Q: A proline juts from a loop beside a patch of leucines and valines on ribosomal protein bL21 from Planctomycetota, the target of this antibody Fv.

Target: MYAIVRLGNHQFRAEKGETFAVDSLPNTKPGGTLEVTDVLFTANGADVKVGTPTVKGAKVVLEIIRDQKGKKVRFTKFDRTDNYRRKLGHRQTQTLVRVKDIVV

Starting design, numbered sequentially along each chain: VH: EVQLQQPGPVLVKPGASVRMSCKASGYTFTDHNMNWVKQSHGKSLEWIGIIKPRMSLAKYNQKFKGKATLTVDTSSSTAYMELNSLTSEDSAVYYCTRNDELDGKIQFGAYWGQGTSVTVSS VL: DVVLTQTPLSLPVNIGDQASISCKSTKSLLDSDGNNYLDWYLQKPGQSPQLLIYLASNRASGVPDRFSGSGSGTDFTLKISRVEAEDLGVYYCFQSVDEITFGSGTKLEIK

Here is the predicted structure of the unmutated complex.
């Protein structure tokens, strides 16, 4: 069984046991859980559910593995005055998670 | 000016569900996390959970898993909480409250809505 | 679960008195980053809670300097140097080092 979830501006294929990084929430500890309800699609063999825009009642449960530092934020030559608030060299805090369950 | 607008009192029947809103204004909705807090009459406050709007990513107090569902609609800058299978123990005032961050330090509950009173009656 | 025990549960005062409220935790609130994750809120009658103190001792924006927080680890204190009528209500401590919990509250009221 897998689901397609929306996290920010990206879609991810979530399948039990897969790991990936998300933006951190405060007060997260290893062994805790997070939930995503922005589920666009689920497939369990031939049993397919398509969201309109989300599959009602569906969620993906994520297990917290650890916090980690994310990518360094940098200016580009196309970034003008609107980027003055971005801290040069700042790293986003991320949380490494594992897909624990997909609930339909 | 940061404002969190919540609806007025609601009366609901046992066994039903209720979905309440928290409309945010005066800031970029996706930049800050939103908490939900329960206050039963004459009792202390209980934290229900937190949602990161940009990712629709939520963390719940274990006590409220299966009871509460946190969602957002970023196009309308609105956070939502749904409570299912209502009982008289769910009668309470429910607040949305936004975190802030200053100099890398998190301020939980920096801004609060006025609360929605939910009464579950037979 | 981390339990926060507030004393006293009720604190009658006269305007102009000094007030002191204790919050004791069953677990250290001092995290590895050197911060104590203990906050204080005031809920005035008929209002939402409002943040007074974050990370044990930092005043939130707009909070008068007659409010001060102190303590570390498991023992924390909120002091009001001179109580004003606008300070009346219920005070809650709050921890976020573990599963978020609130204290039971201390009602500050006029004698």
């Amino acid at each position: 069984m897998y689901a397609i979830v929306r996290l920010g501006n990206h879609q991810f294929r979530a399948e039990k046991g897969e790991t990936f990084a998300v933006d951190s929430l405060p007060n997260t500890k290893p062994g805790g859980t997070l939930e995503v309800t922005d589920v666009l699609f689920t497939a369990n063999g031939a049993d397919v559910k398509v969201g309109t825009p989300t599959v009602k009642g569906a969620k993906v449960v994520l297990e917290i593995i650890r916090d980690q530092k994310g990518k360094k934020v940098r200016f580009t030559k196309f970034d003008r005055t609107d980027n003055y608030r971005r801290k040069l060299g700042h790293r986003q805090t991320q949380t490494l998670v594992r897909v624990k369950d997909i609930v339909v | 000016e940061v404002q969190l607008q919540q609806p007025g009192p609601v009366l609901v029947k046992p066994g039903a569900s209720v979905r309440m809103s928290c409309k945010a204004s005066g800031y970029t909705f996706t930049d800050h996390n939103m908490n939900w807090v329960k206050q039963s009459h004459g009792k202390s406050l209980e934290w229900i959970g937190i949602i990161k709007p940009r990712m629709s990513l939520a963390k719940y107090n274990q006590k409220f898993k299966g009871k509460a569902t946190l969602t957002v609609d970023t196009s309308s800058s609105t956070a939502y909480m749904e409570l299912n299978s209502l009982t008289s123990e769910d009668s309470a005032v429910y607040y949305c409250t936004r975190n802030d961050e200053l100099d890398g330090k998190i301020q939980f509950g920096a801004y609060w809505g006025q609360g929605t009173s939910v009464t579950v009656s037979s | 679960d981390v339990v926060l025990t507030q004393t006293p549960l009720s604190l009658p005062v006269n305007i102009g008195d000094q007030a002191s409220i204790s919050c004791k935790s069953t677990k250290s609130l001092l995290d590895s980053d050197g911060n104590n994750y203990l906050d204080w809120y005031l809920q005035k009658p008929g209002q939402s809670p409002q943040l007074l103190i974050y990370l044990a001792s930092n005043r939130a924006s707009g909070v008068p300097d007659r409010f001060s927080g102190s303590g570390s680890g498991t023992d924390f204190t909120l002091k009001i140097s001179r109580v004003e009528a606008e300070d009346l209500g219920v005070y809650y401590c709050f921890q976020s080092v573990d599963e978020i919990t609130f204290g039971s509250g201390t009602k500050l009221e006029i004698k």

How do they meet?

A: Heavy CDR-H2 lies along the target's strands, while heavy Ile50, Ile106 and Phe108 surround that proline, Pro26. Every structure and outcome here is predicted, not measured.

Q: Does heavy Lys52His with heavy Leu57Phe bind more poorly than the starting baseline?

A: Yes, far more poorly in the prediction, with no reliable pose. Lys52 hydrogen-bonds to the backbone of target Ser24, and Leu57 nestles against target Val22, Leu25 and Leu34. Histidine may lack the reach, or phenylalanine may fit badly.

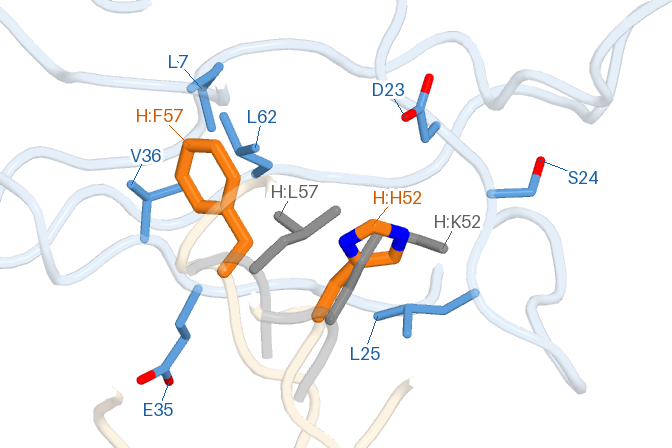
Heavy Lys52His and Leu57Phe overlaid on the baseline pose, with old side chains gray, new ones orange, and target residues including Ser24 and Leu25 blue. Throughout, dashed lines are the polar contacts of just the one model drawn; the text counts only contacts that most of the models share.

Q: What would light Ser96Tyr do to binding?

A: Probably nothing: predicted binding is comparable, so the baseline stays. Both residues only graze target Asn27, and the ring finds no new partner.

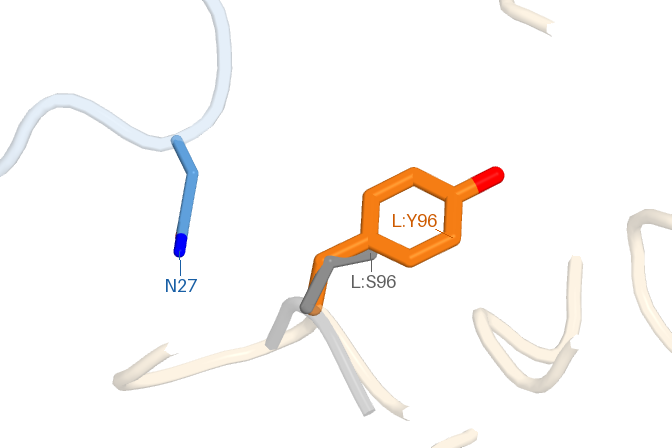
Light Ser96Tyr beside target Asn27.

Q: What do heavy Leu57Ser, heavy Ile106Ser and light Glu99Ile do to affinity?

A: They sharply reduce predicted affinity, leaving the pose uncertain. Glu99 has no steady contact, but the serines remove hydrophobic bulk from the target's leucine patch and Pro26, a plausible cause.

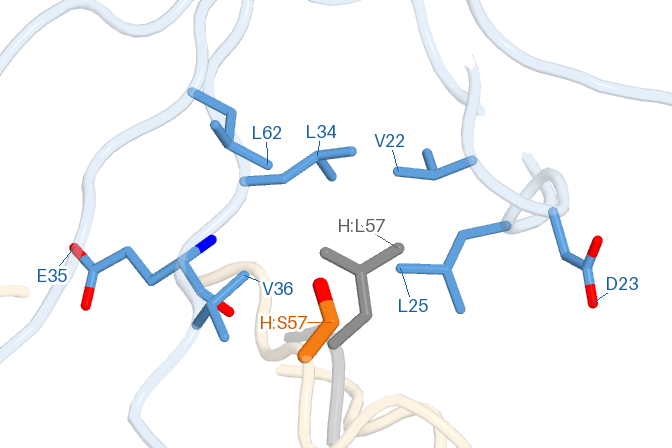
Heavy Leu57Ser overlaid on the baseline pose near target Val22, Leu25 and Leu34.

Q: Is heavy Ala58His a weaker binder than the baseline?

A: Yes, it is predicted to be much weaker and has no dependable pose. Ala58 forms a backbone-to-backbone hydrogen bond with target Glu35, and a ring may obstruct that close approach.

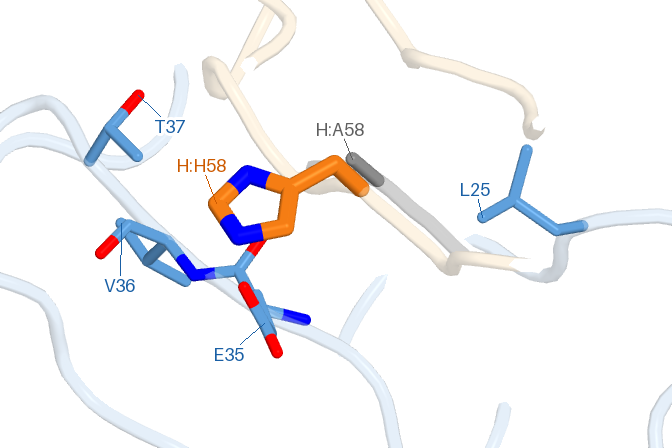
Heavy Ala58His overlaid on the baseline pose near target Glu35.

Q: What would you expect from light Asp31Glu, Ser96Val and Asp98Asn?

A: Weaker predicted binding. Glu31 gains a salt bridge to target Lys29 and Val96 a backbone hydrogen bond to target Asn27, but position 98 loses its own bond to Asn27. The contacts alone don't explain the net loss.

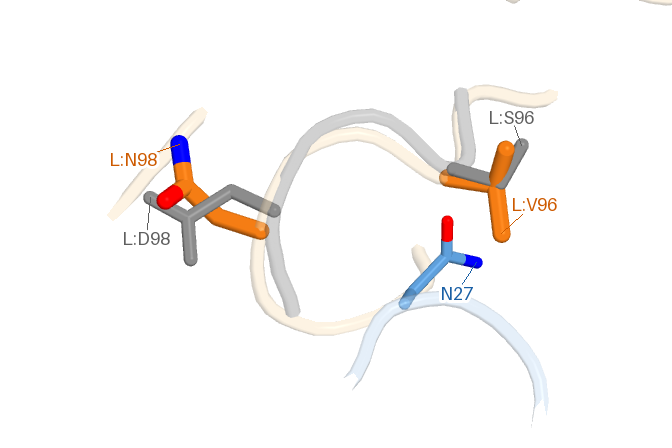
Light Asp98Asn and Ser96Val around target Asn27.

Q: How do heavy Asn33Arg, Arg54Leu and Ser56Phe affect affinity?

A: Computed affinity falls steeply, and no convincing pose emerges. Arg54's salt bridge to target Asp23 becomes impossible, while larger residues replace Asn33, which brushes target Leu25 and Pro26, and Ser56, which skirts target Glu35 to Asp38. Crowding is possible, but the effects can't be separated.

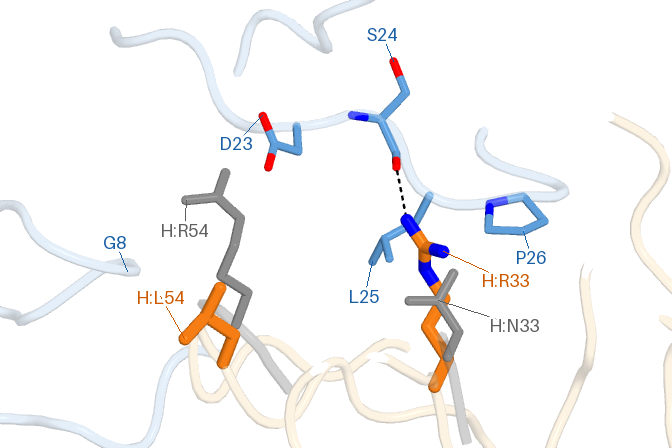
Heavy Asn33Arg and Arg54Leu near target Asp23, Leu25 and Pro26.

Q: Does heavy Leu57Asp with light Ile100Tyr bind less well than the baseline?

A: Yes, far less well as modelled, without a settled pose. Ile100 only skims target Asn27. The likelier problem is aspartate facing the hydrophobic patch, where burying a charge is costly.

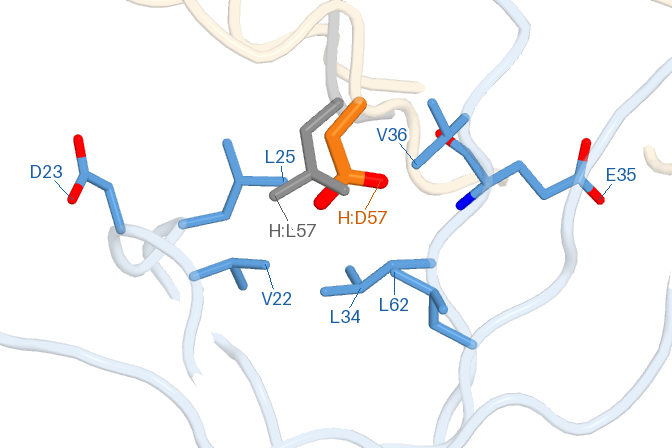
Heavy Leu57Asp overlaid on the baseline pose near target Val22, Leu25 and Leu34.

Q: What should heavy Ser56His with light Ser96Gly do to binding?

A: Weaken it greatly, the model predicts. Both positions had only glancing contacts. His56 now bonds backbone to backbone with target Thr37 and rests on target Asp38, while Gly96's backbone bonds to target Asn27. Light Asp98 trades its Asn27 bond for a salt bridge to target Lys29. These contacts don't account for the drop.

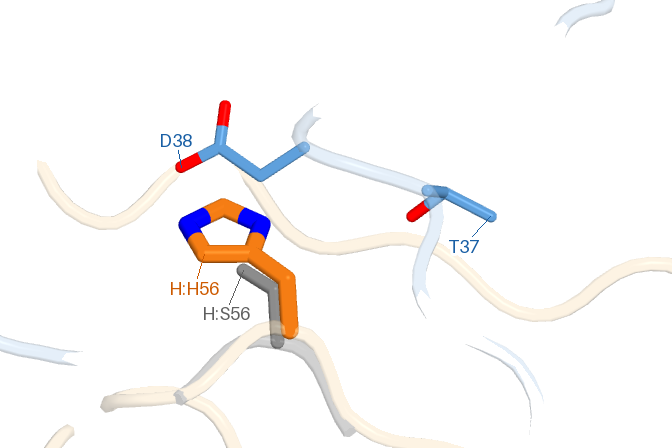
Heavy Ser56His beside target Thr37 and Asp38.

Q: What does heavy Ala58Leu do to affinity?

A: It cuts predicted affinity heavily and leaves the placement unresolved. Leucine and histidine differ chemically yet fare alike, suggesting that the backbone pairing with target Glu35 needs a small residue.

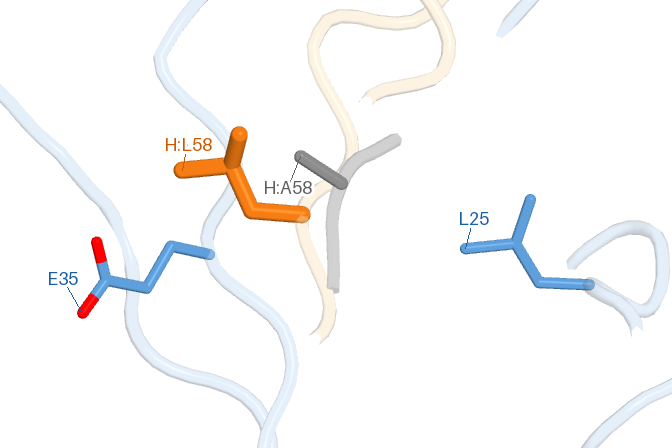
Heavy Ala58Leu near target Leu25 and Glu35.

Q: Is heavy Ile51Lys with light Ser96Pro poorer than the baseline?

A: Yes, predicted binding is far poorer, with no trustworthy pose. The original residues make only marginal contact, with target Leu25 and Asn27 respectively. Lysine might unsettle CDR-H2's hydrophobic support, or proline might distort CDR-L3.

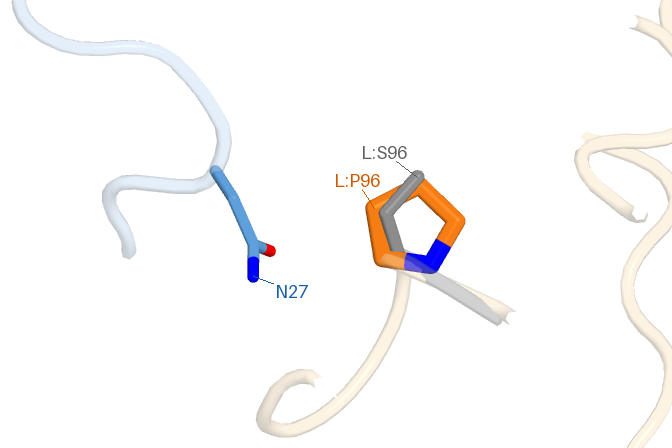
Light Ser96Pro overlaid on the baseline pose near target Asn27.

Q: What would heavy Arg54Ser do to binding?

A: Strengthen it, by prediction, and this becomes the baseline. Serine keeps the backbone-to-backbone hydrogen bond with target Gly8 but gives up the salt bridge to target Asp23. That bridge may not repay the cost of immobilizing a long, well-hydrated side chain.

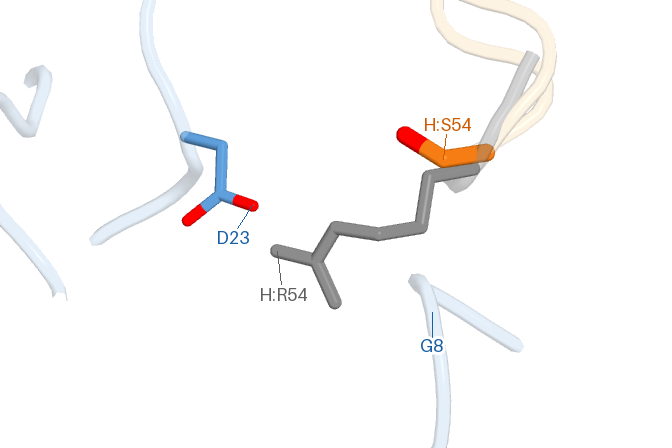
Heavy Arg54Ser beside target Gly8 and Asp23.

Q: What do heavy Ser56Arg and Leu57Ser do to affinity?

A: They lower computed affinity drastically, and the pose is uncertain. Serine again cannot cover target Val22, Leu25 and Leu34 as leucine does, and arginine may crowd the neighbouring strand edge.

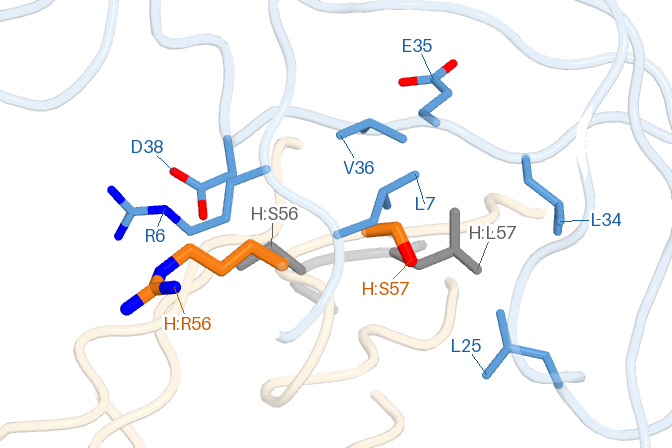
Heavy Leu57Ser and Ser56Arg overlaid on the baseline pose near target Leu25, Leu34 and Asp38.

Q: Does heavy Ser56Phe alone bind more poorly than the baseline?

A: Yes, much more poorly in the model, although the ring lies against target Arg6 and Asp38 where serine made little contact. Every design enlarging this position fares badly, so bulk may disturb how the backbones meet.

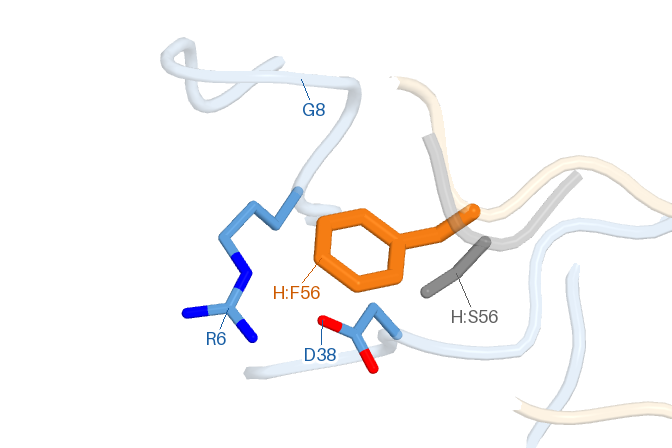
Heavy Ser56Phe near target Arg6 and Asp38.

Q: What would you expect from heavy Leu57Met with light Ala60Phe?

A: Stronger predicted binding, and both carry forward. Met57 keeps leucine's contacts and also reaches target Val36. Heavy Asn33 settles against target Leu25, while heavy Lys59 and the light Ser96 backbone gain hydrogen bonds to target Asn27. Light position 60 stays out of steady contact, so flexible methionine is the likelier contributor, though it isn't tested alone.

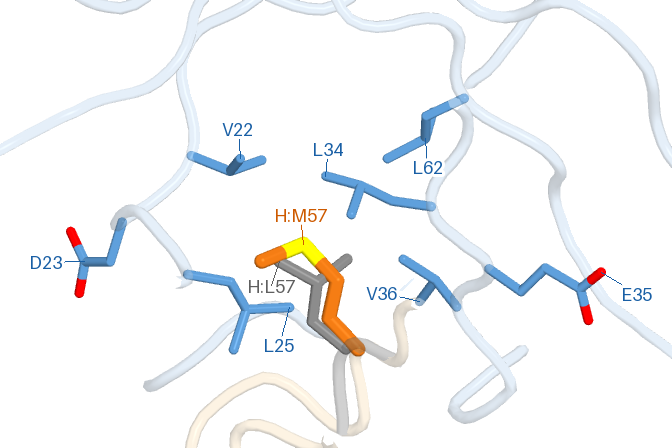
Heavy Leu57Met among target Val22, Leu25, Leu34 and Val36.

Q: How do heavy Lys59Arg and Phe108Leu affect affinity?

A: They leave predicted affinity about level, so neither is kept. Arg59 hydrogen-bonds to the backbone of target Pro26 instead of to Asn27, and still touches target Leu34. Leu108 loses Pro26, and light Asp98 loses Asn27. Heavy Glu101 now meets Pro26, and the heavy Gly104 and Ile106 backbones bond to Asn27, perhaps compensating.

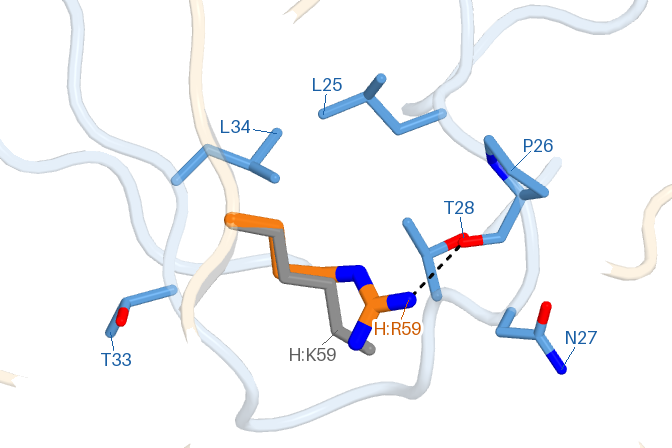
Heavy Lys59Arg near target Pro26, Asn27 and Leu34.

Q: Is the design with heavy Leu102Asp, heavy Phe108Trp and light Asp98Tyr weaker than the baseline?

A: No, it is predicted to bind more strongly, and all three are kept. Trp108 covers target Asn27 as well as Pro26, plausibly through its broader ring. Tyr98 retains the backbone bond to Asn27, position 102 still has no steady contact, and heavy Asn33 slips off target Leu25. No single substitution can take the credit.

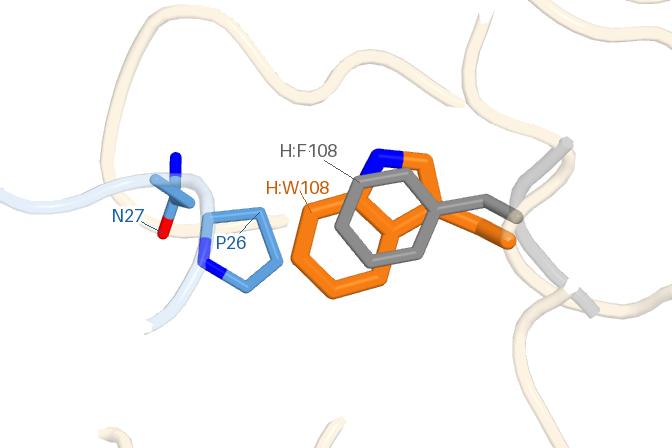
Heavy Phe108Trp against target Pro26 and Asn27.

Q: Which design is best overall?

A: That one, combining heavy Arg54Ser, Leu57Met, Leu102Asp and Phe108Trp with light Ala60Phe and Asp98Tyr. It is predicted to bind far better than the start, with a confidently modelled interface.

Final design: VH: EVQLQQPGPVLVKPGASVRMSCKASGYTFTDHNMNWVKQSHGKSLEWIGIIKPSMSMAKYNQKFKGKATLTVDTSSSTAYMELNSLTSEDSAVYYCTRNDEDDGKIQWGAYWGQGTSVTVSS VL: DVVLTQTPLSLPVNIGDQASISCKSTKSLLDSDGNNYLDWYLQKPGQSPQLLIYLASNRFSGVPDRFSGSGSGTDFTLKISRVEAEDLGVYYCFQSVYEITFGSGTKLEIK

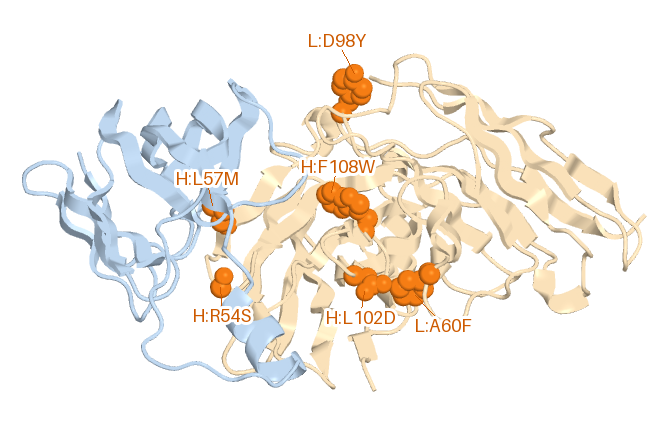
The final complex, with the target pale blue, the binder pale orange and side chains differing from the start as orange spheres.

Q: What does this target want from a binder?

A: The predictions favor a close-fitting CDR-H2. Small residues at heavy 54, 56 and 58 suit backbone pairing with target Gly8, Thr37 and Glu35. Heavy 57 prefers a flexible hydrophobic side chain over target Val22, Leu25, Leu34 and Val36, with heavy Met55 nearby on target Leu7.

Target Pro26 is best covered by heavy Ile50, Ile106 and a broad aromatic at 108. The target's loop also takes hydrogen bonds, at Ser24 from heavy Lys52 and at Asn27 from heavy Lys59 and the CDR-L3 backbone.

The predictions argue against bulk at heavy 56 or 58 and, less directly, against polar, charged or aromatic residues at heavy 57. Extra contacts and salt bridges are not in themselves a sign of better predicted binding.